The target is a NUDIX domain-containing protein from Acidobacteriota.

Target sequence: MGAARIPQHALPLQVAAVCYRRRGPAVEFLLVNTNGGGKWTFPKGDPESNLSHGQAAEREAREEAGVSGRIEPRHFCLYIHSKGVFWKPPGVREYVIKAFLLEVEQAEEPHEASRNPTWFSPEETKKTLAKGREVKYAHELQAVVDRALEKIGAAQAAAAP

Starting minibinder: MSENYTKEDFEKALKDGKDAIEKALKNGEDADETLFDLVEEFEKKVPDNPYAIYEFFKGLQKFLRAKQ

Structure prediction before any mutation:
Amino acid sequence: MGAARIPQHALPLQVAAVCYRRRGPAVEFLLVNTNGGGKWTFPKGDPESNLSHGQAAEREAREEAGVSGRIEPRHFCLYIHSKGVFWKPPGVREYVIKAFLLEVEQAEEPHEASRNPTWFSPEETKKTLAKGREVKYAHELQAVVDRALEKIGAAQAAAAP
Amino acid sequence: MSENYTKEDFEKALKDGKDAIEKALKNGEDADETLFDLVEEFEKKVPDNPYAIYEFFKGLQKFLRAKQ
């Protein structure tokens, strides 16, 4: 029975950069603090009409985390994310997020230094993303990490001599 | 321009997408690439409805994972 039904209203769209780097055989992910929320998330924000969604995600990584590099032009995942809103019961708003994979090549001081960009191992990334969130949203974010690891692993295998 | 989209249109698109993924698997093609090609084509039909696009993606992803 559980076929999806057409939603009665569109949720707003945002884009996220899932930023990673290699440390020998290991992979690390970059997270930032949410503004005022005390939670961790991927760099993300609204799309812009003059940028592709991948370009917008790349811009968010640069602005919030001070990182840039090689972004995959095709998103690898979509997920649902919540924000707290003060004016609306039950106090949350949902967004659909397109996630793009970005291999970090350069790092500098972010425009939004208060976002506290920090690197985590894959397991610490999943734990950190889950902290302070309802289970369904934590699971969405953890699935993004798992999917990212699959894509990173596939790209590594394809590039091997 | 966005197009009007019914529940029946969504269900047909999802069924057709599952059939395409199954065909890609049978032919030894990259089913993951096929999945995202389908999501991109679906997005062109409902660009103003990100939640429908998300549901389409999740439906295809669940199907593909069940086949692997």

All structures and outcomes here are computed by a prediction model rather than measured, so real binding may differ.

What happens when M1S changes the binder's first residue? The design is predicted to bind worse, and the starting sequence remains the baseline. Neither methionine nor serine holds a contact from this loop, yet the binder shifts. Its Asp30 and Glu33 gain salt bridges, while its Phe10 leaves target Ala4 and its Phe36 leaves target Arg74 and His75. The contacts don't explain why it moves.

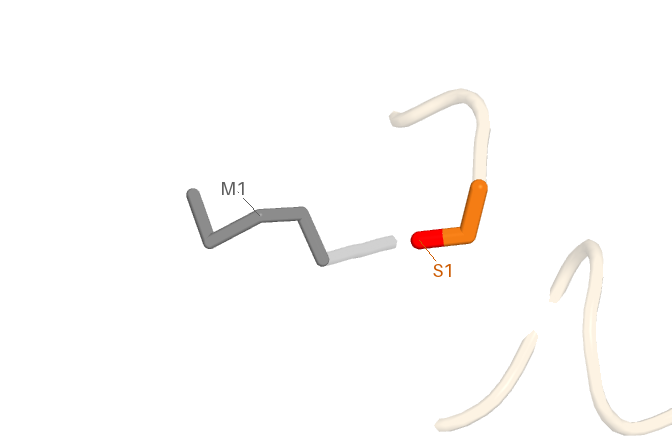
M1S with the old binder laid onto the new pose, old side chain gray and new orange; target residues, blue elsewhere, are too distant to draw. Dashes in these pictures mark polar contacts in a single prediction; the description keeps to bonds found in a majority of the models.

How do E11L, F36Y and A52E fare together? The binder is far less likely to bind, by the model, which can no longer place it reliably. Its Phe36 had rested against target Arg74, His75 and Phe76, while the other two positions only grazed the target's N-terminal stretch. An added hydroxyl may fit poorly at 36, but any of the mutations could be responsible.

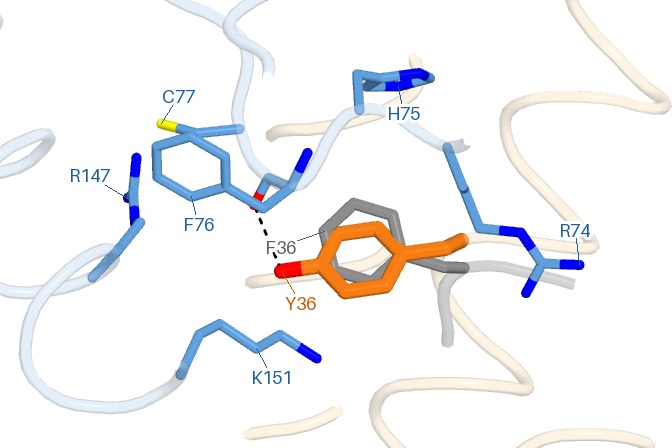
F36Y beside target Arg74, His75, Phe76 and Cys77.

What does D37S do in the binder's second helix? The modelled interface deteriorates. Aspartate formed a salt bridge with target Arg74, whereas serine offers a neutral hydrogen bond, and the binder adopts a different pose. The charge pair may help to position this version of the design.

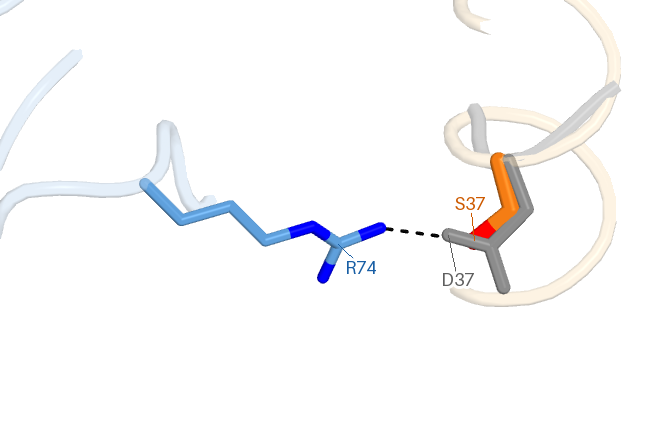
D37S and target Arg74, with the old binder laid onto the new pose.

What about A52L with F57Y, both in the third helix? This is expected to be a much stronger binder, and it becomes the baseline. Binder Tyr57 lies against target Cys77 and Leu78 as phenylalanine did, now with a polar tip. Leu52 has no lasting contact, where alanine brushed target Pro7. Elsewhere, binder Lys58 gains a salt bridge to target Glu140, while Phe10 and Asp32 release target Ala4 and Arg147. Tyrosine's place in the interface makes it a plausible contributor, but this round cannot separate the two mutations.

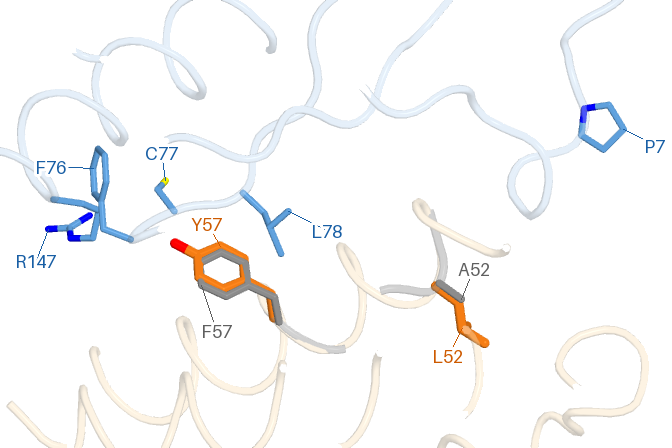
F57Y and A52L with target Pro7, Phe76, Cys77, Leu78 and Arg147.

Where do F36N, P50K and Y51R take the design? They are predicted to be deleterious. Binder Asn36 only skims the patch that phenylalanine covered. Lys50 keeps proline's contacts with target Leu13 and Val96, and Arg51 stays on target Leu11 but exchanges Ile80 for a salt bridge to Glu94. That bridge and new contacts with target Ile6 and Gln8 apparently fail to repay the lost aromatic packing.

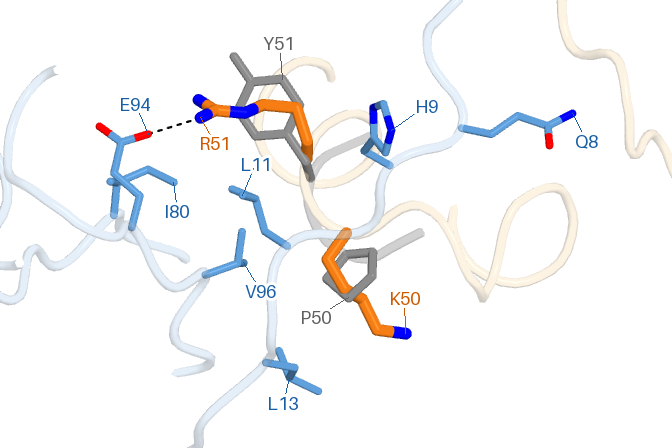
Y51R and P50K among target Leu11, Leu13, Ile80, Glu94 and Val96.

How does the binder respond to D48G and I53K? Predicted binding is far worse. Loop position 48 hardly reaches the target before or after. Ile53 had no stable partner there, but Lys53 reaches target Leu78 and brings its positive charge near target Lys98. Repulsion is a reasonable suspect, though glycine could also loosen the binder's loop.

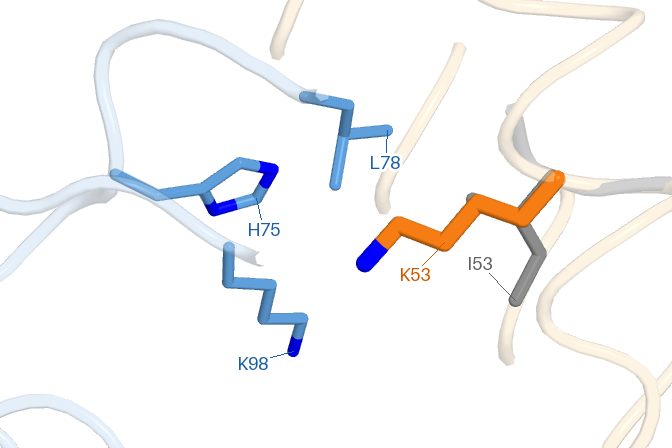
I53K near target His75, Leu78 and Lys98.

What comes of pairing Y54R with R65L? The result is expected to be a weaker binder. Tyr54 sat against target Leu78, Tyr79, Ile80 and Val96 and hydrogen bonded to Glu140. Arginine loses Tyr79 and forms a salt bridge with Glu140, while binder Lys58 loses its own. Leu65 replaces a like-charge encounter with target Arg147 by packing, but gives up a bridge to target Glu150. Either exchange could carry the cost.

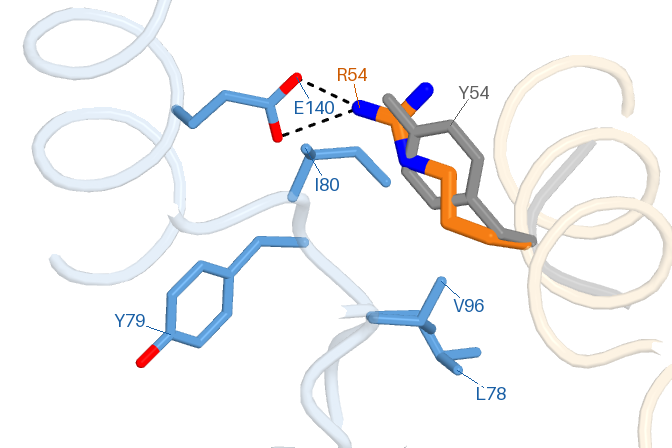
Y54R against target Leu78, Tyr79, Ile80, Val96 and Glu140.

Do the conservative mutations D32E, E43D and Y57F make a difference? The modelled interface deteriorates sharply. Binder position 32, once just touching target Lys151, now pairs with target Arg147 but also approaches the negative Glu150. The shorter Asp43 still reaches target Lys98, and Phe57 still covers target Cys77 and Leu78. The bridge from binder Lys58 to target Glu140 disappears, having arrived alongside Tyr57, which suggests a role for the tyrosine without proving one.

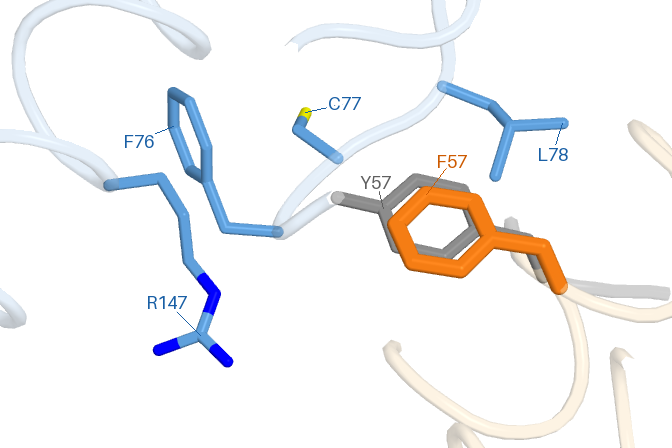
Y57F beside target Phe76, Cys77, Leu78 and Arg147.

And E29K, E33D and F36N? By the model, this variant is less likely to bind. Binder position 29 stays out of contact, and the acid at 33 switches from target Arg74 to Lys151. Asn36 retains target Arg74 but loses His75 and Phe76, perhaps because a small polar amide covers those rings poorly. Binder Asp32 also ends up near the like-charged target Glu150.

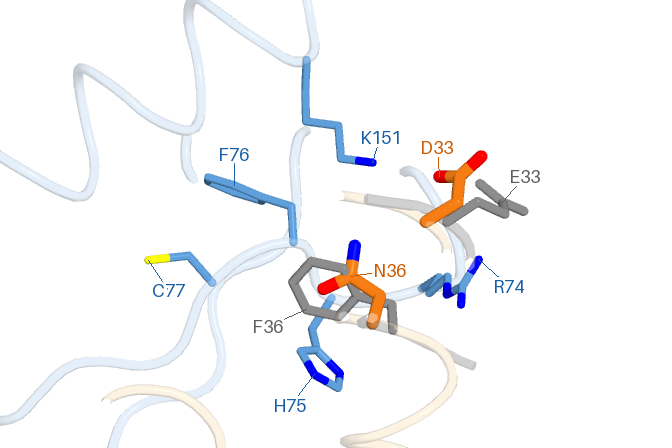
F36N and E33D with target Arg74, His75, Phe76 and Lys151.

What if E43K is the only mutation? It is predicted to be strongly deleterious, and no dependable bound arrangement emerges. Binder Glu43 formed a salt bridge with target Lys98, so the reversal would set two positive charges face to face. With nothing else changed, this is good evidence that charge matters here.

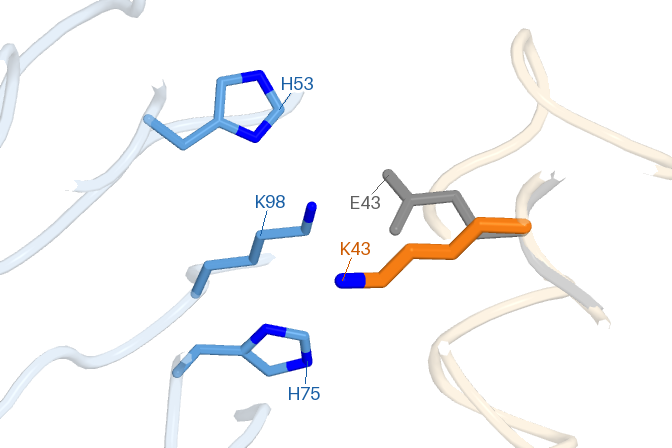
E43K laid onto the earlier design's pose, with target His53, His75 and Lys98.

How does a round of E43A, D48N and P50A turn out? The design is predicted to bind far worse. Binder Ala50 preserves the contacts with target Leu13 and Val96, and position 48 remains peripheral. The clearest loss is the bridge to target Lys98, which Ala43 cannot make. Simply avoiding repulsion there seems insufficient, although the other mutations may contribute.

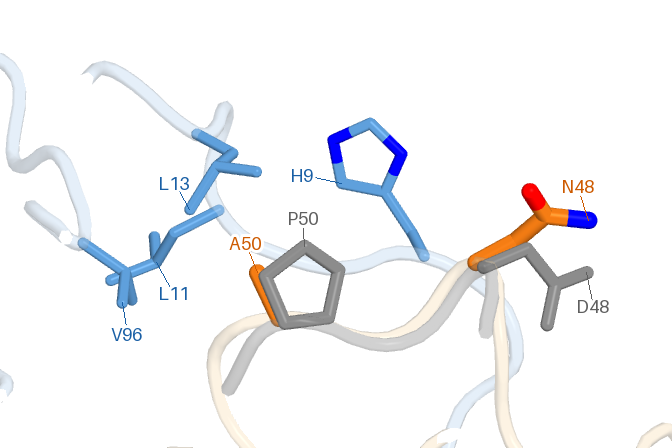
P50A and D48N near target His9, Leu11, Leu13 and Val96.

What follows from F36D, P50Y and Y54F? The model points to a weaker binder. Asp36 keeps target Arg74 and gains a bridge to Lys151, but abandons His75 and Phe76. Tyr50 meets the same residues as proline. Phe54 keeps the ring's packing but lacks the hydroxyl that bonded to target Glu140, and binder Tyr51 slips off target Ile80. These losses may share the blame.

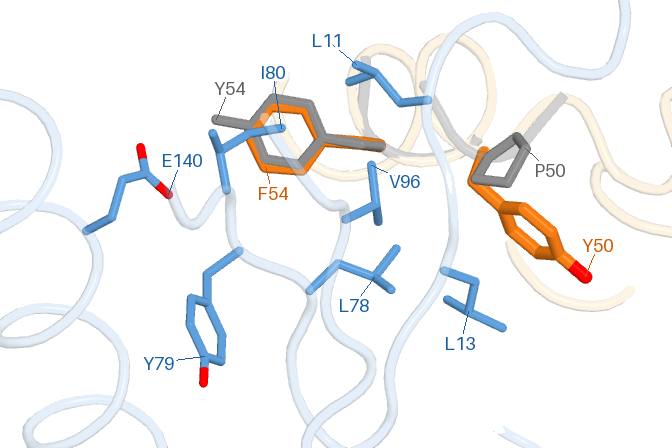
Y54F and P50Y with target Leu13, Leu78, Tyr79, Ile80, Val96 and Glu140.

How does F36I do on its own? The modelled interface improves, and Ile36 joins the baseline. It contacts target Arg74, His75 and Phe76 just as phenylalanine did, so an aromatic ring is not required. Binder Glu33 adds a salt bridge to target Lys151, although Asp32 now sits near target Glu150. A compact, branched hydrophobic side chain may let the helix settle more comfortably.

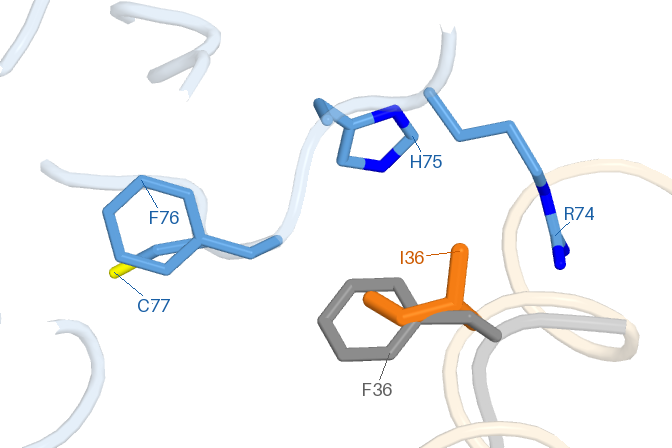
F36I against target Arg74, His75, Phe76 and Cys77.

What is the effect of D37E, V39R and K58R? Binding becomes much less likely, by the model. Where binder Val39 was at the edge of contact, arginine lies along target His75 and hydrogen bonds to its side chain and backbone. Arg58 maintains the bridge to target Glu140. However, Glu37 loses the bridge to target Arg74, Glu33 loses target Lys151, and Ile36 comes off target His75 and Phe76. The bulky Arg39 may win its bonds by displacing its neighbors.

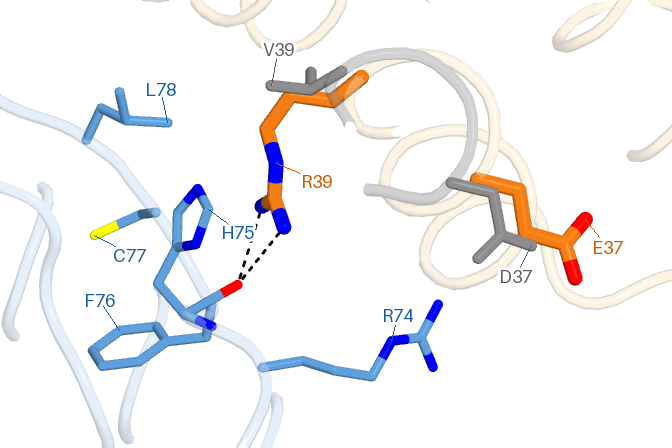
V39R and D37E beside target Arg74, His75, Phe76 and Leu78.

Where does combining E11S and Y57K lead? To a large deterioration in the modelled interface. Binder position 11 is out of contact either way. Lys57 keeps target Leu78 and bonds to the backbone of Phe76, but no longer covers Cys77. Binder Ile36 also loses target His75 and Phe76, and Lys58 loses its bridge. A ring at 57 probably supports the surrounding contacts better than a flexible, charged chain.

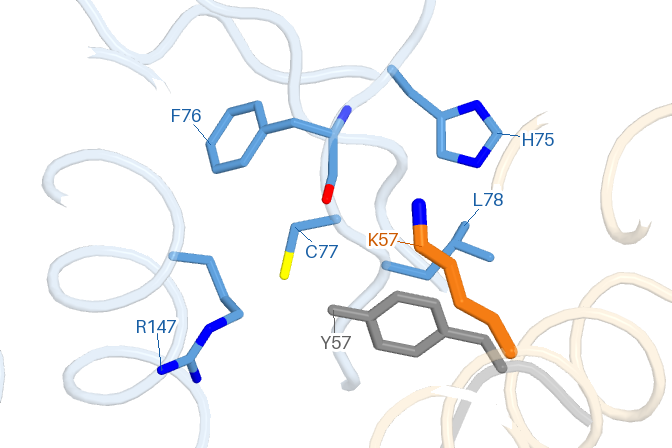
Y57K with target His75, Phe76, Cys77, Leu78 and Arg147.

What do E33S, N49R and Y51E bring? Together they are predicted to be beneficial, and all three enter the baseline. Binder Ser33 gives up salt bridges to target Arg74 and Lys151, and Arg49 loses asparagine's faint touch on target Pro7. Glu51 leaves target Ile80, nestles against Ala10 and Leu11, and hydrogen bonds to the Leu11 backbone. A carboxylate suits an exposed backbone NH in a loop, so this bond may explain the gain, though no round isolates it.

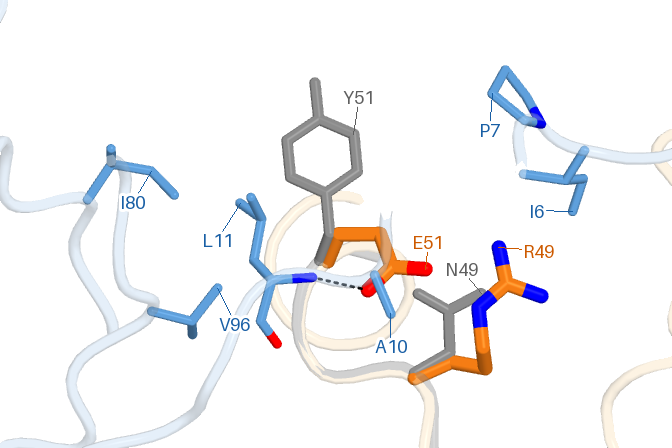
Y51E and N49R near target Ile6, Pro7, Ala10, Leu11 and Ile80.

How does D37S behave on this baseline? It is predicted to be about neutral, so Asp37 stays. Once again a salt bridge to target Arg74 becomes a hydrogen bond. The same exchange set the starting design back and changed its pose, which suggests that a contact's value depends on what else holds the binder in place.

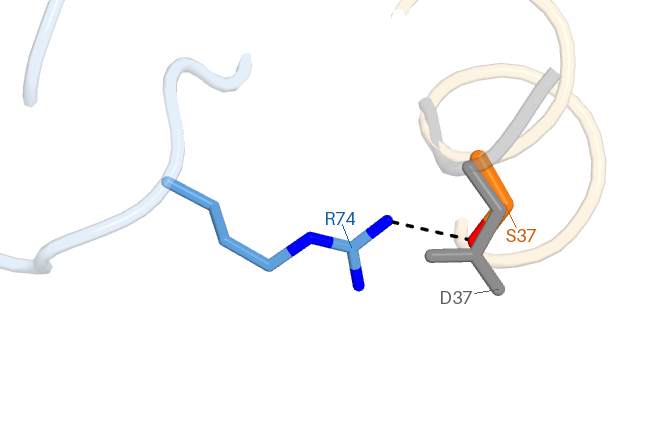
D37S next to target Arg74.

What about I36A together with L52F? The pair is predicted to bind worse. Binder Leu52 by now rests on target Ile6, and phenylalanine does likewise. Ala36 touches target Arg74 instead of His75 and Phe76. Binder Val39 and Glu40 take up contact with His75, but Glu40 loses its bridge to Arg74. Alanine is plausibly too small to fill isoleucine's place.

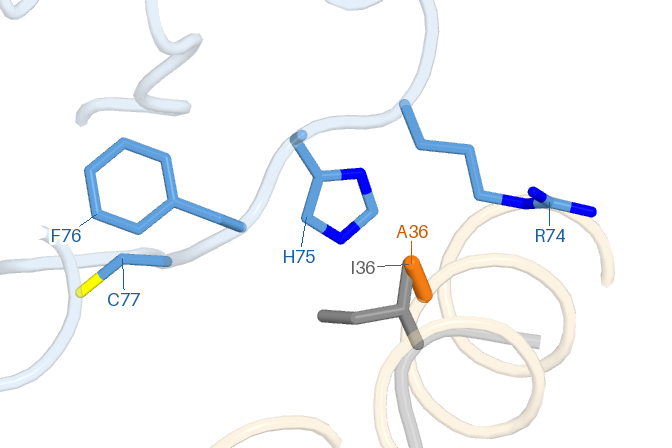
I36A beside target Arg74, His75, Phe76 and Cys77.

How do I36L, E51Y and Y57W compare with the baseline? They are expected to give a weaker binder and are not kept. Leu36 contacts target Arg74 and His75 but misses Phe76. Tyr51 leaves target Ala10 and Leu11 for Pro12, Glu94 and Val96, bonding to the Glu94 backbone. Trp57 stays on target Cys77 and Leu78. The pose shifts, and binder Leu52 and Tyr54 lose their packing against target Ile6 and Glu140 respectively, perhaps to accommodate the larger rings.

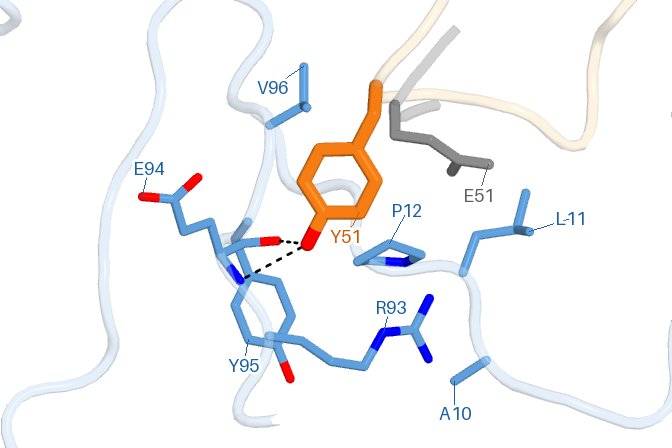
E51Y among target Ala10, Leu11, Pro12, Glu94 and Val96.

The best design overall carries E33S, F36I, N49R, Y51E, A52L and F57Y. It is predicted to bind far better than the start, with a confidently modelled interface.

Final sequence: MSENYTKEDFEKALKDGKDAIEKALKNGEDADSTLIDLVEEFEKKVPDRPELIYEFYKGLQKFLRAKQ

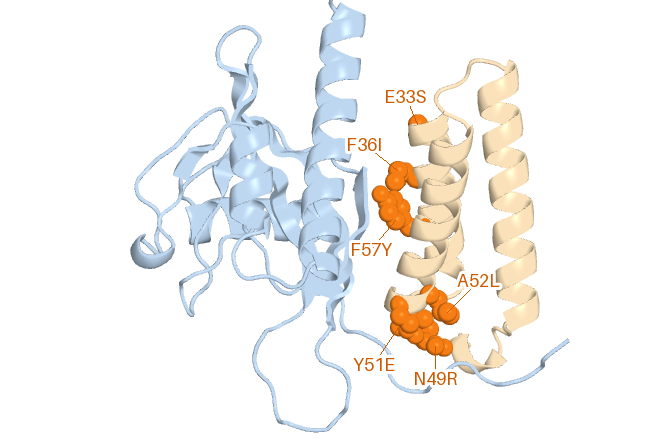
The final complex, with the target pale blue, the binder pale orange and side chains that differ from the start as orange spheres.

The predictions favor a binder whose third helix covers the target's hydrophobic strand residues. Pro50 meets target Leu13 and Val96, Tyr54 spans target Leu78, Tyr79, Ile80 and Val96, and Tyr57 covers target Cys77 and Leu78. Tyrosine looks preferable at both 54 and 57, although its replacements always came with other mutations. Along the target's N-terminal loop, the favored design has an acid at 51 bonding to the Leu11 backbone and a leucine at 52 against Ile6.

On the second helix, the model favors isoleucine at 36 against target His75 and Phe76, and designs with small or polar residues there all fare worse. The clearest charge requirement is an acid at binder position 43, opposite target Lys98. Further salt bridges link binder Asp37 and Glu40 to target Arg74, Lys58 to target Glu140, and Arg65 to target Glu150, though serine serves about equally well at 37 in the final design.

The predictions argue against positive charge near target Lys98, whether from binder position 43 or, less certainly, 53. They also tend to disfavor new polar bonds that come at the expense of packing at binder positions 36, 54 and 57.